Designing a nanobody against ribonuclease Sa

How can a binder grip a surface that offers so little to hold? This site on the bacterial guanyl-specific ribonuclease Sa joins the end of a helix to neighboring loops. It is rich in alanine, glycine and proline, with a few larger hydrophobic and charged side chains among them, so a partner must bury small nonpolar patches while satisfying exposed polar groups. All structures and binding effects here are model predictions, and experiments might show something different.

Target sequence: MRGDDRRGDAYPAFLPREAHDVLRRIAAGGPFDHRQDGSTFQNRENRLPKQPRGYYREYTVETPGSDDRGARRIVTGGDPPREYFYSDDHYRSFRRFDLAEGASR

Starting nanobody: QVQLQESGGGLVQAGSSLRLACAATGSNFRILVSGWYRQAPGKQRGMVAIIYLSGRTNYADSVKGRFTISRDNAKNTVYLQMNSLKPEDTATYYCHAFTEETRSGLYLLLAYWGQGTQVTVSS

Numbering runs sequentially along each chain and follows no antibody scheme. At the start, the binder's CDR1 and CDR2 loops meet target A27, A28 and G29, and CDR2 also reaches target D79 and P80. CDR3 spans target L23, R24 and the stretch from L99 to G102. Every mutation is in the binder, and each mutant is built on and compared with the current lead, initially the starting nanobody.

1. Q: Is R56Y a gain-of-affinity substitution? A: No, it reduces predicted affinity. In CDR2, R56 forms a salt bridge with target D79. Tyrosine removes the positive charge, and the mutant has no reliable placement on the target. The starting design probably depends on that charge pair.

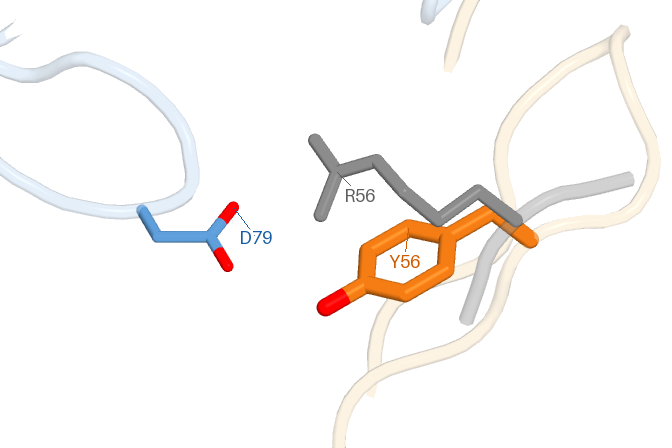
R56Y near target D79, with the old side chain in gray, the new one in orange and the target in blue. Throughout, dashed lines are the polar contacts of just the one model drawn; the discussion ignores those that don't recur across predictions.

2. Q: Does L32H/S54Y/L110F damage the interface? A: Yes, predicted binding suffers badly. L32 in CDR1 rests on target A27 and A28, S54 in CDR2 hydrogen-bonds to the backbone of target A28 and G29, and L110 in CDR3 lies along target A100 to G102. No dependable complex emerges. Rings may crowd these close fits, but the effects cannot be separated.

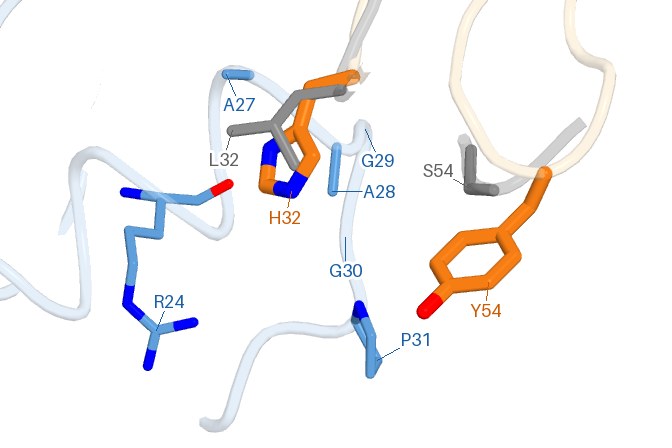
L32H and S54Y beside target R24, A27, A28 and G29.

3. Q: Would R56F make the binder better? A: Probably not; it looks far worse in the model. The salt bridge to target D79 is again removed, and the binding position becomes uncertain. Phenylalanine lacks even tyrosine's hydroxyl to offer the carboxylate, which may explain the larger penalty.

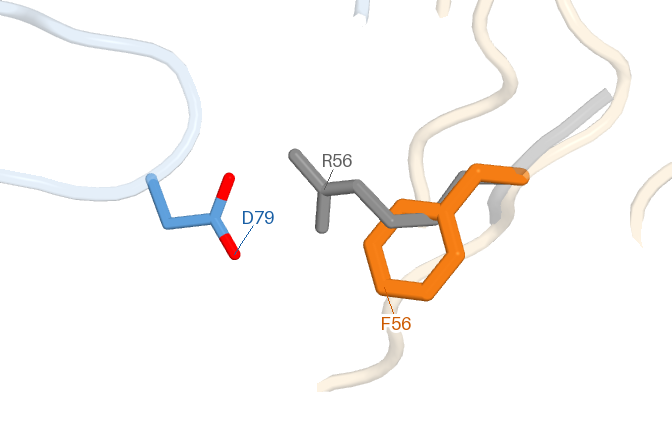
R56F near target D79.

4. Q: Does V33N/R56Y/T99V raise affinity? A: Yes, predicted affinity improves, and this becomes the current lead. In CDR1, V33 only grazes target A27, whereas N33 hydrogen-bonds to its backbone. Y56 replaces the salt bridge by lying against target D79 and hydrogen-bonding to it. Neither residue at CDR3 position 99 makes lasting target contact. Since R56Y alone is unfavorable, the other mutations evidently compensate, although their separate shares are unknown.

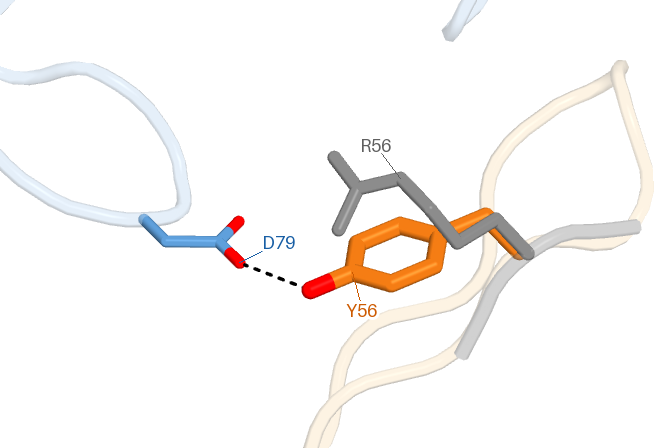
R56Y, one of this mutant's changes, beside target D79.

5. Q: Does Y112Q harm the interface? A: Yes, modelled binding suffers. The CDR3 tyrosine covers target G102, while glutamine only brushes target E101 and G102. Binder A111 also loses its backbone hydrogen bond to that glycine. A flat ring probably suits a residue with no side chain and steadies the adjacent backbone pairing.

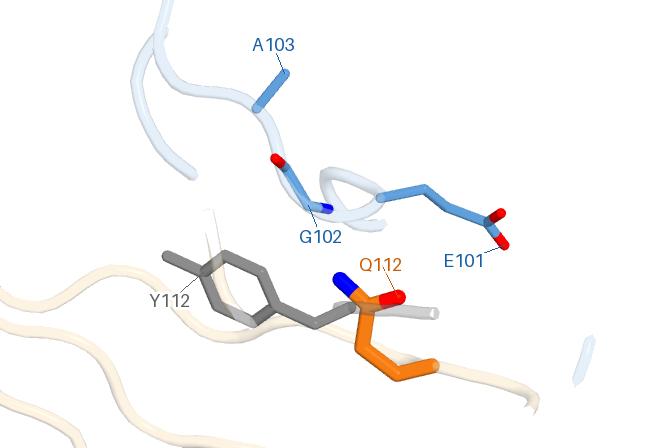
Y112Q beside target E101, G102 and A103.

6. Q: Would L32Y improve the binder? A: Probably not; the prediction is much worse. Leucine fits against target A27 and A28, and with tyrosine there is no trustworthy binding geometry. The longer, rigid side chain may not fit so close to the helix.

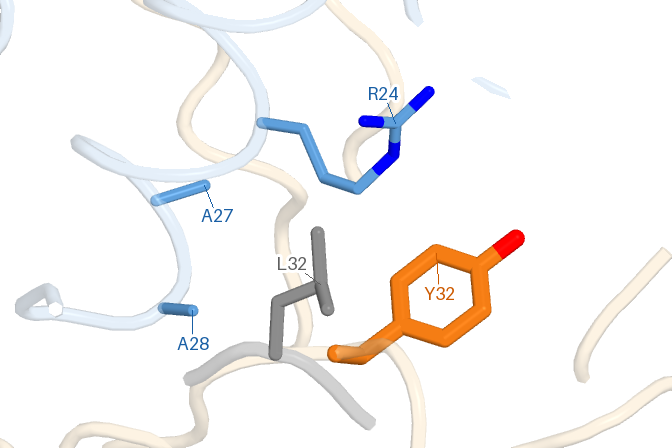
L32Y laid onto the earlier design's pose, near target R24, A27 and A28.

7. Q: Is L53I a gain-of-affinity substitution? A: No, predicted affinity is about the same, and the current lead stays. This CDR2 position keeps touching target A28 but loses its backbone hydrogen bond there. Binder Y52 and Y56 lose hydrogen bonds to target D79, while binder N58 gains one to its backbone and framework M47 meets target P80. These exchanges may roughly cancel.

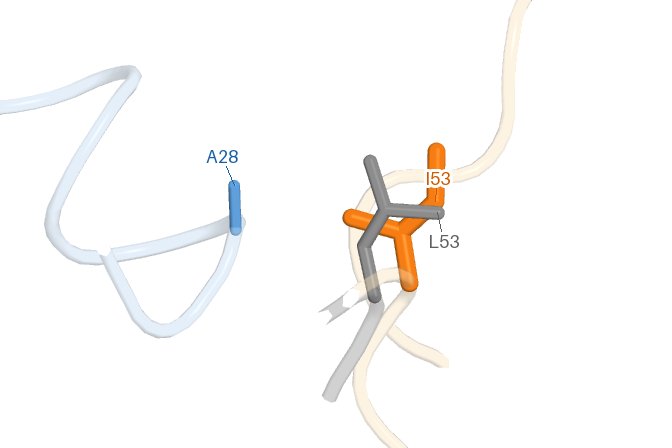
L53I beside target A28.

8. Q: Does L32Y/L53W/Y107Q weaken the interface? A: Yes, binding is expected to suffer greatly. Both leucines lie against the target's helix end at A28, while Y107 in CDR3 only skims target R24. The mutant cannot be placed with confidence. L32Y is very unfavorable by itself, so this says little about the other mutations.

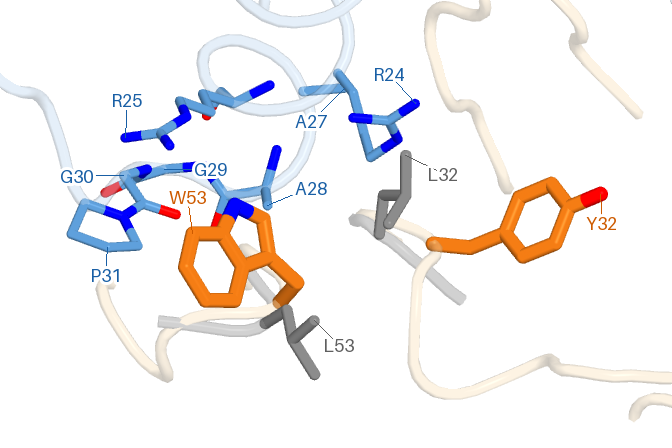
L53W and L32Y laid onto the earlier design's pose, near target R24, A27, A28 and G29.

9. Q: Would L108V make the binder better? A: Probably, yes, according to the model, and it joins the current lead. In CDR3, L108 makes only glancing contact with target A10, while valine settles against it. The shorter, branched side chain may seat more easily in the loop as it stands here.

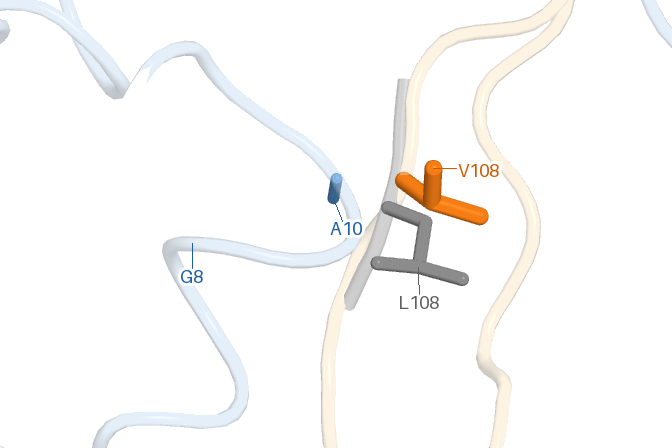
L108V near target G8 and A10.

10. Q: Does Y52G/S104Y/Y107F increase affinity? A: No, predicted affinity falls sharply. In CDR2, Y52 spans target A27 to G29 and hydrogen-bonds to target D79. In CDR3, S104 has no persistent contact and Y107 lightly touches target Y11 and R24. No convincing complex remains. Glycine removes a broad contact surface, though that change is not tested alone.

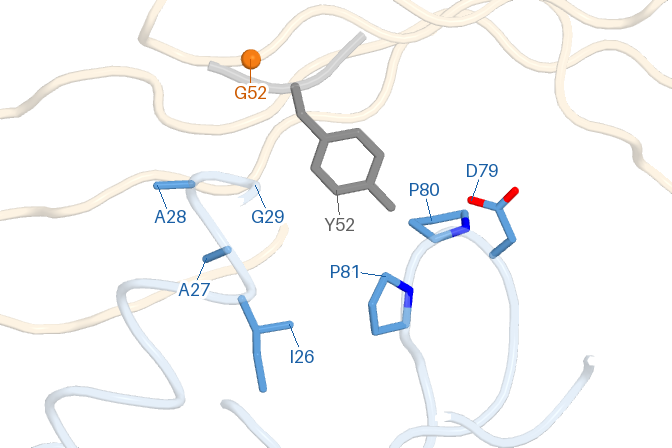
Y52G near target A27, A28, G29, D79 and P80.

11. Q: Does Y52F/L109F damage the interface? A: Yes, computed binding suffers heavily. F52 keeps the ring but lacks the hydroxyl to bond with target D79. F109 enlarges a CDR3 leucine that nestles against target L23 and R24. The binding position is unresolved, and either mutation or both could be responsible.

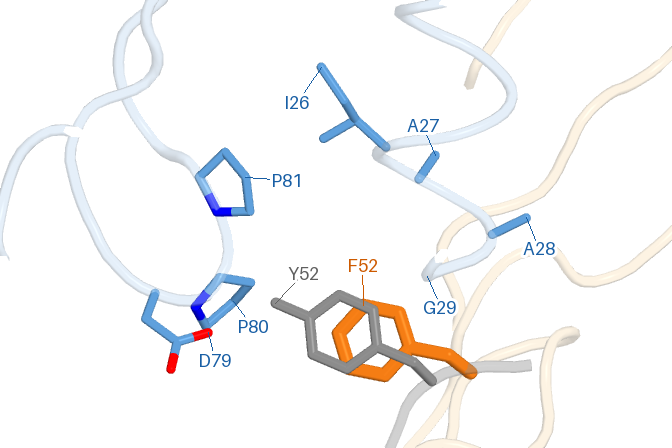
Y52F near target A27, A28, G29, D79 and P80.

12. Q: Would L109R improve the binder? A: Probably not; it is predicted to be far worse. Leucine's contacts with target L23 and R24 give way to an uncertain arrangement. Arginine would bring a positive charge into a hydrophobic contact beside the target's own arginine, a likely mismatch.

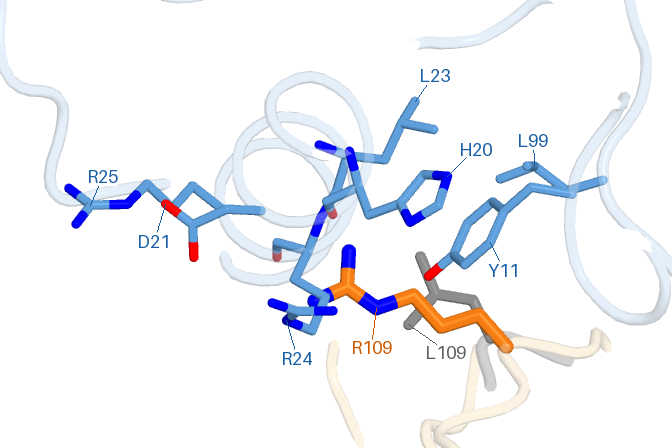
L109R laid onto the earlier design's pose, near target Y11, L23, R24 and L99.

13. Q: Is F98Q a gain-of-affinity substitution? A: Yes, modelled affinity improves, and the mutation is carried forward. In CDR3, F98 touches target A27 and L99, while glutamine keeps only A27. Binder L109 shifts from target R24 to A27. Less bulk may let the loop settle, but the contacts do not clearly explain the gain.

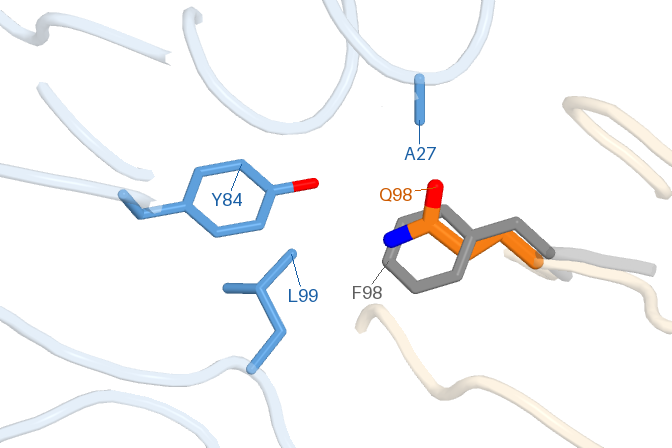
F98Q near target A27, Y84 and L99.

14. Q: Does L53P/L109F hurt the interface? A: Yes, predicted binding deteriorates severely. L53 touches target A28 and pairs with its backbone, and L109 sits against target L23 and A27. The model finds no secure placement. Proline restricts the backbone and lacks an amide hydrogen, while phenylalanine may crowd the helix; neither effect is isolated.

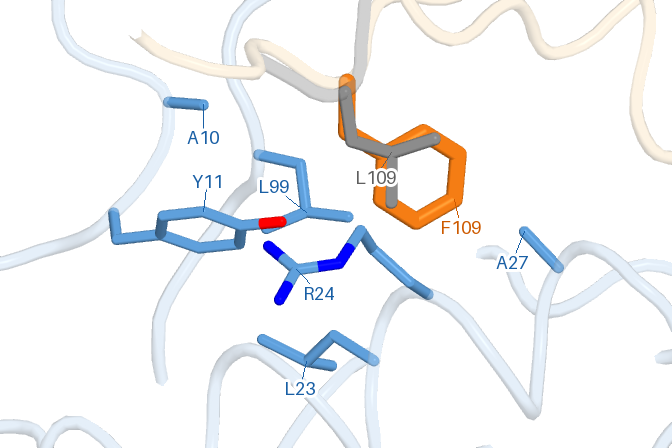
L109F near target Y11, L23, R24 and A27.

15. Q: Would I50P/S54I make the binder better? A: Probably not; it looks about unchanged in the model, and neither mutation is kept. In CDR2, P50 retains isoleucine's contact with target P80 and adds D79. I54 keeps the backbone pairing with target A28 and the contact with G29, but loses serine's side-chain hydrogen bonds. Binder L53 also loses its backbone bond. New hydrogen bonds from binder Q98 to target Y84 and the P81 backbone may offset these losses.

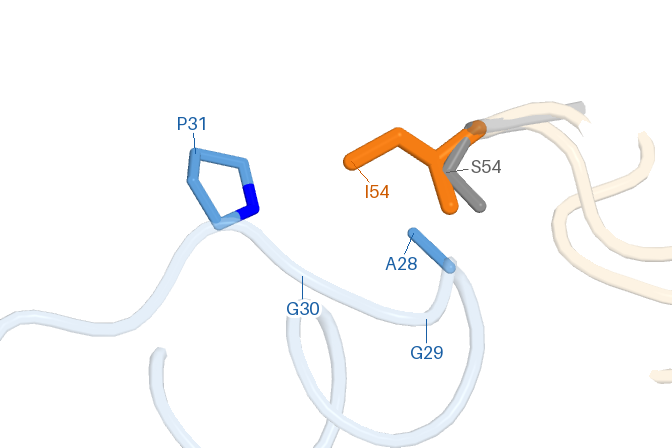
S54I beside target A28, G29, G30 and P31.

16. Q: Does Y52L/A111L/Y112F raise affinity? A: No, computed affinity drops steeply. Y52 bridges the target's helix end and D79, A111 pairs with the backbone of target A100 and G102, and Y112 covers target G102 and S104. With all of them altered, no credible complex forms, and the cause cannot be assigned to one position.

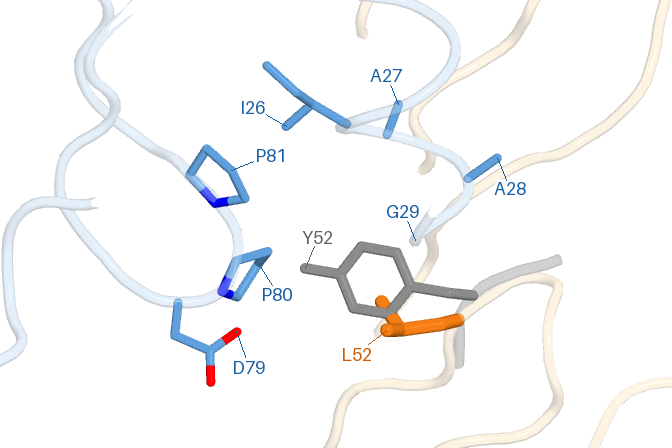
Y52L near target A27, A28, G29, D79 and P80.

17. Q: Does V108L/A111Y damage the interface? A: No, it is predicted to benefit binding, and it becomes the current lead. The restored L108 now rests against target A10, as valine does. Y111 keeps alanine's backbone bonds to target A100 and G102 and lays its ring along target L99 to E101. The added surface may outweigh the lost hydrogen bonds from binder Y52 and Y56 to target D79, but the gain belongs to the pair of mutations.

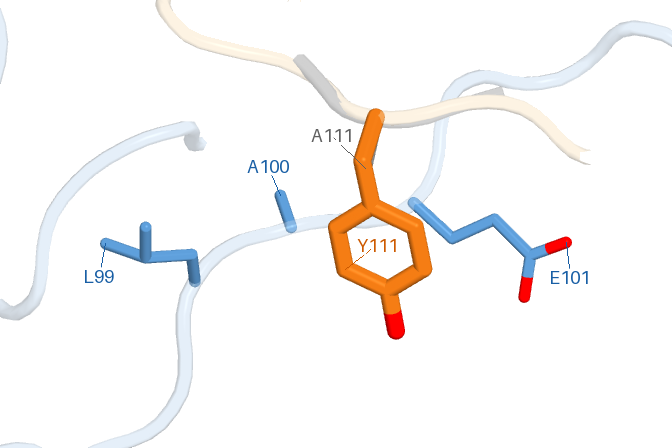
A111Y beside target L99, A100 and E101.

18. Q: Would N58V improve the binder? A: Probably not; predicted binding hardly changes, so N58 stays. This CDR2 asparagine hydrogen-bonds to target D79, whereas valine simply leans on it. Binder Y56 regains its bond to that aspartate, and binder Y107 and L109 meet target R24, which may make up the difference.

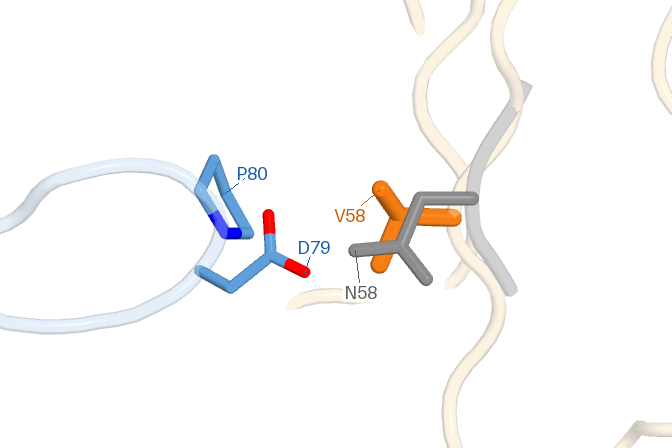
N58V near target D79 and P80.

19. Q: Is L109P a gain-of-affinity substitution? A: No, it greatly reduces predicted affinity. Leucine lies against target Y11 and L23, but proline keeps no consistent target contact. The binder shifts, and its Y111 loses touch with target L99. Proline probably both removes a hydrophobic anchor and bends CDR3.

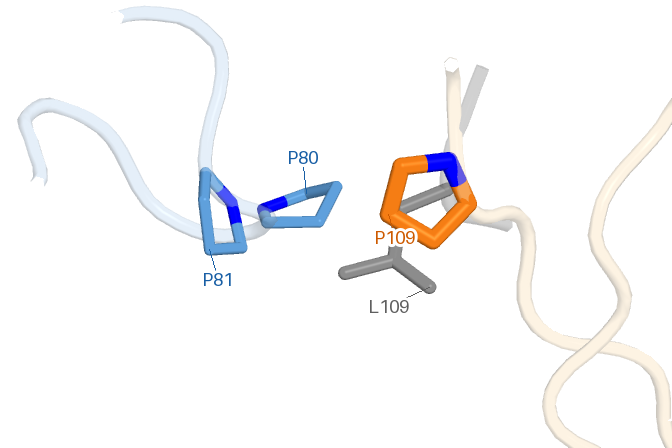
L109P, with the old binder laid onto the new pose and target P80 and P81 drawn.

The best design overall is mutant 17, which differs from the start by V33N/R56Y/F98Q/T99V/A111Y. Its modelled interface is confident, and it is predicted to bind far better than the starting nanobody.

Final sequence: QVQLQESGGGLVQAGSSLRLACAATGSNFRILNSGWYRQAPGKQRGMVAIIYLSGYTNYADSVKGRFTISRDNAKNTVYLQMNSLKPEDTATYYCHAQVEETRSGLYLLLYYWGQGTQVTVSS

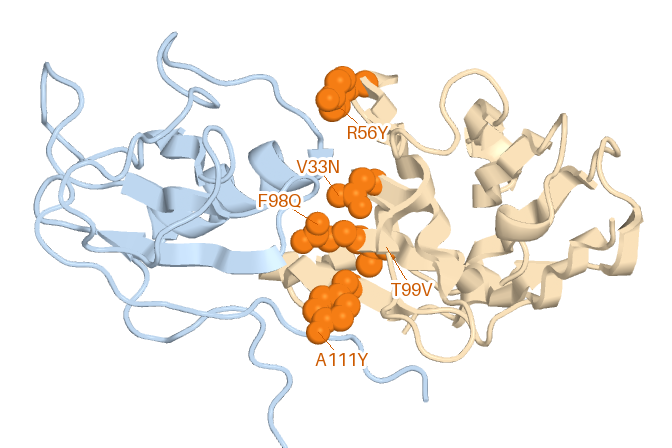
The final complex, with the target in pale blue, the binder in pale orange and side chains that differ from the start as orange spheres.

What does this target want from a binder? Around target A27 to G29, the predictions favor close fit and backbone hydrogen bonding. The best design uses L32, N33 and Y52 there, with glutamine preferred to phenylalanine at 98. Binder position 53 accepts leucine or isoleucine. Target D79 seems to want a hydrogen-bond donor nearby, but the partner can vary among binder positions 52, 56 and 58.

In CDR3, the predictions favor leucine at 109 against target Y11 and L23, and an aliphatic residue at 108 against target A10. Binder E100 holds a salt bridge to target R24, though it is never varied. Along target L99 to S104, the favored arrangement combines L110, backbone pairing at 111, and tyrosines at 111 and 112.

The predictions argue against tyrosine at binder position 32, arginine or proline at 109, glutamine at 112, and removing R56 without compensating changes. Replacing Y52 or placing phenylalanine at 109 also looks risky, although those mutations appear only in combinations.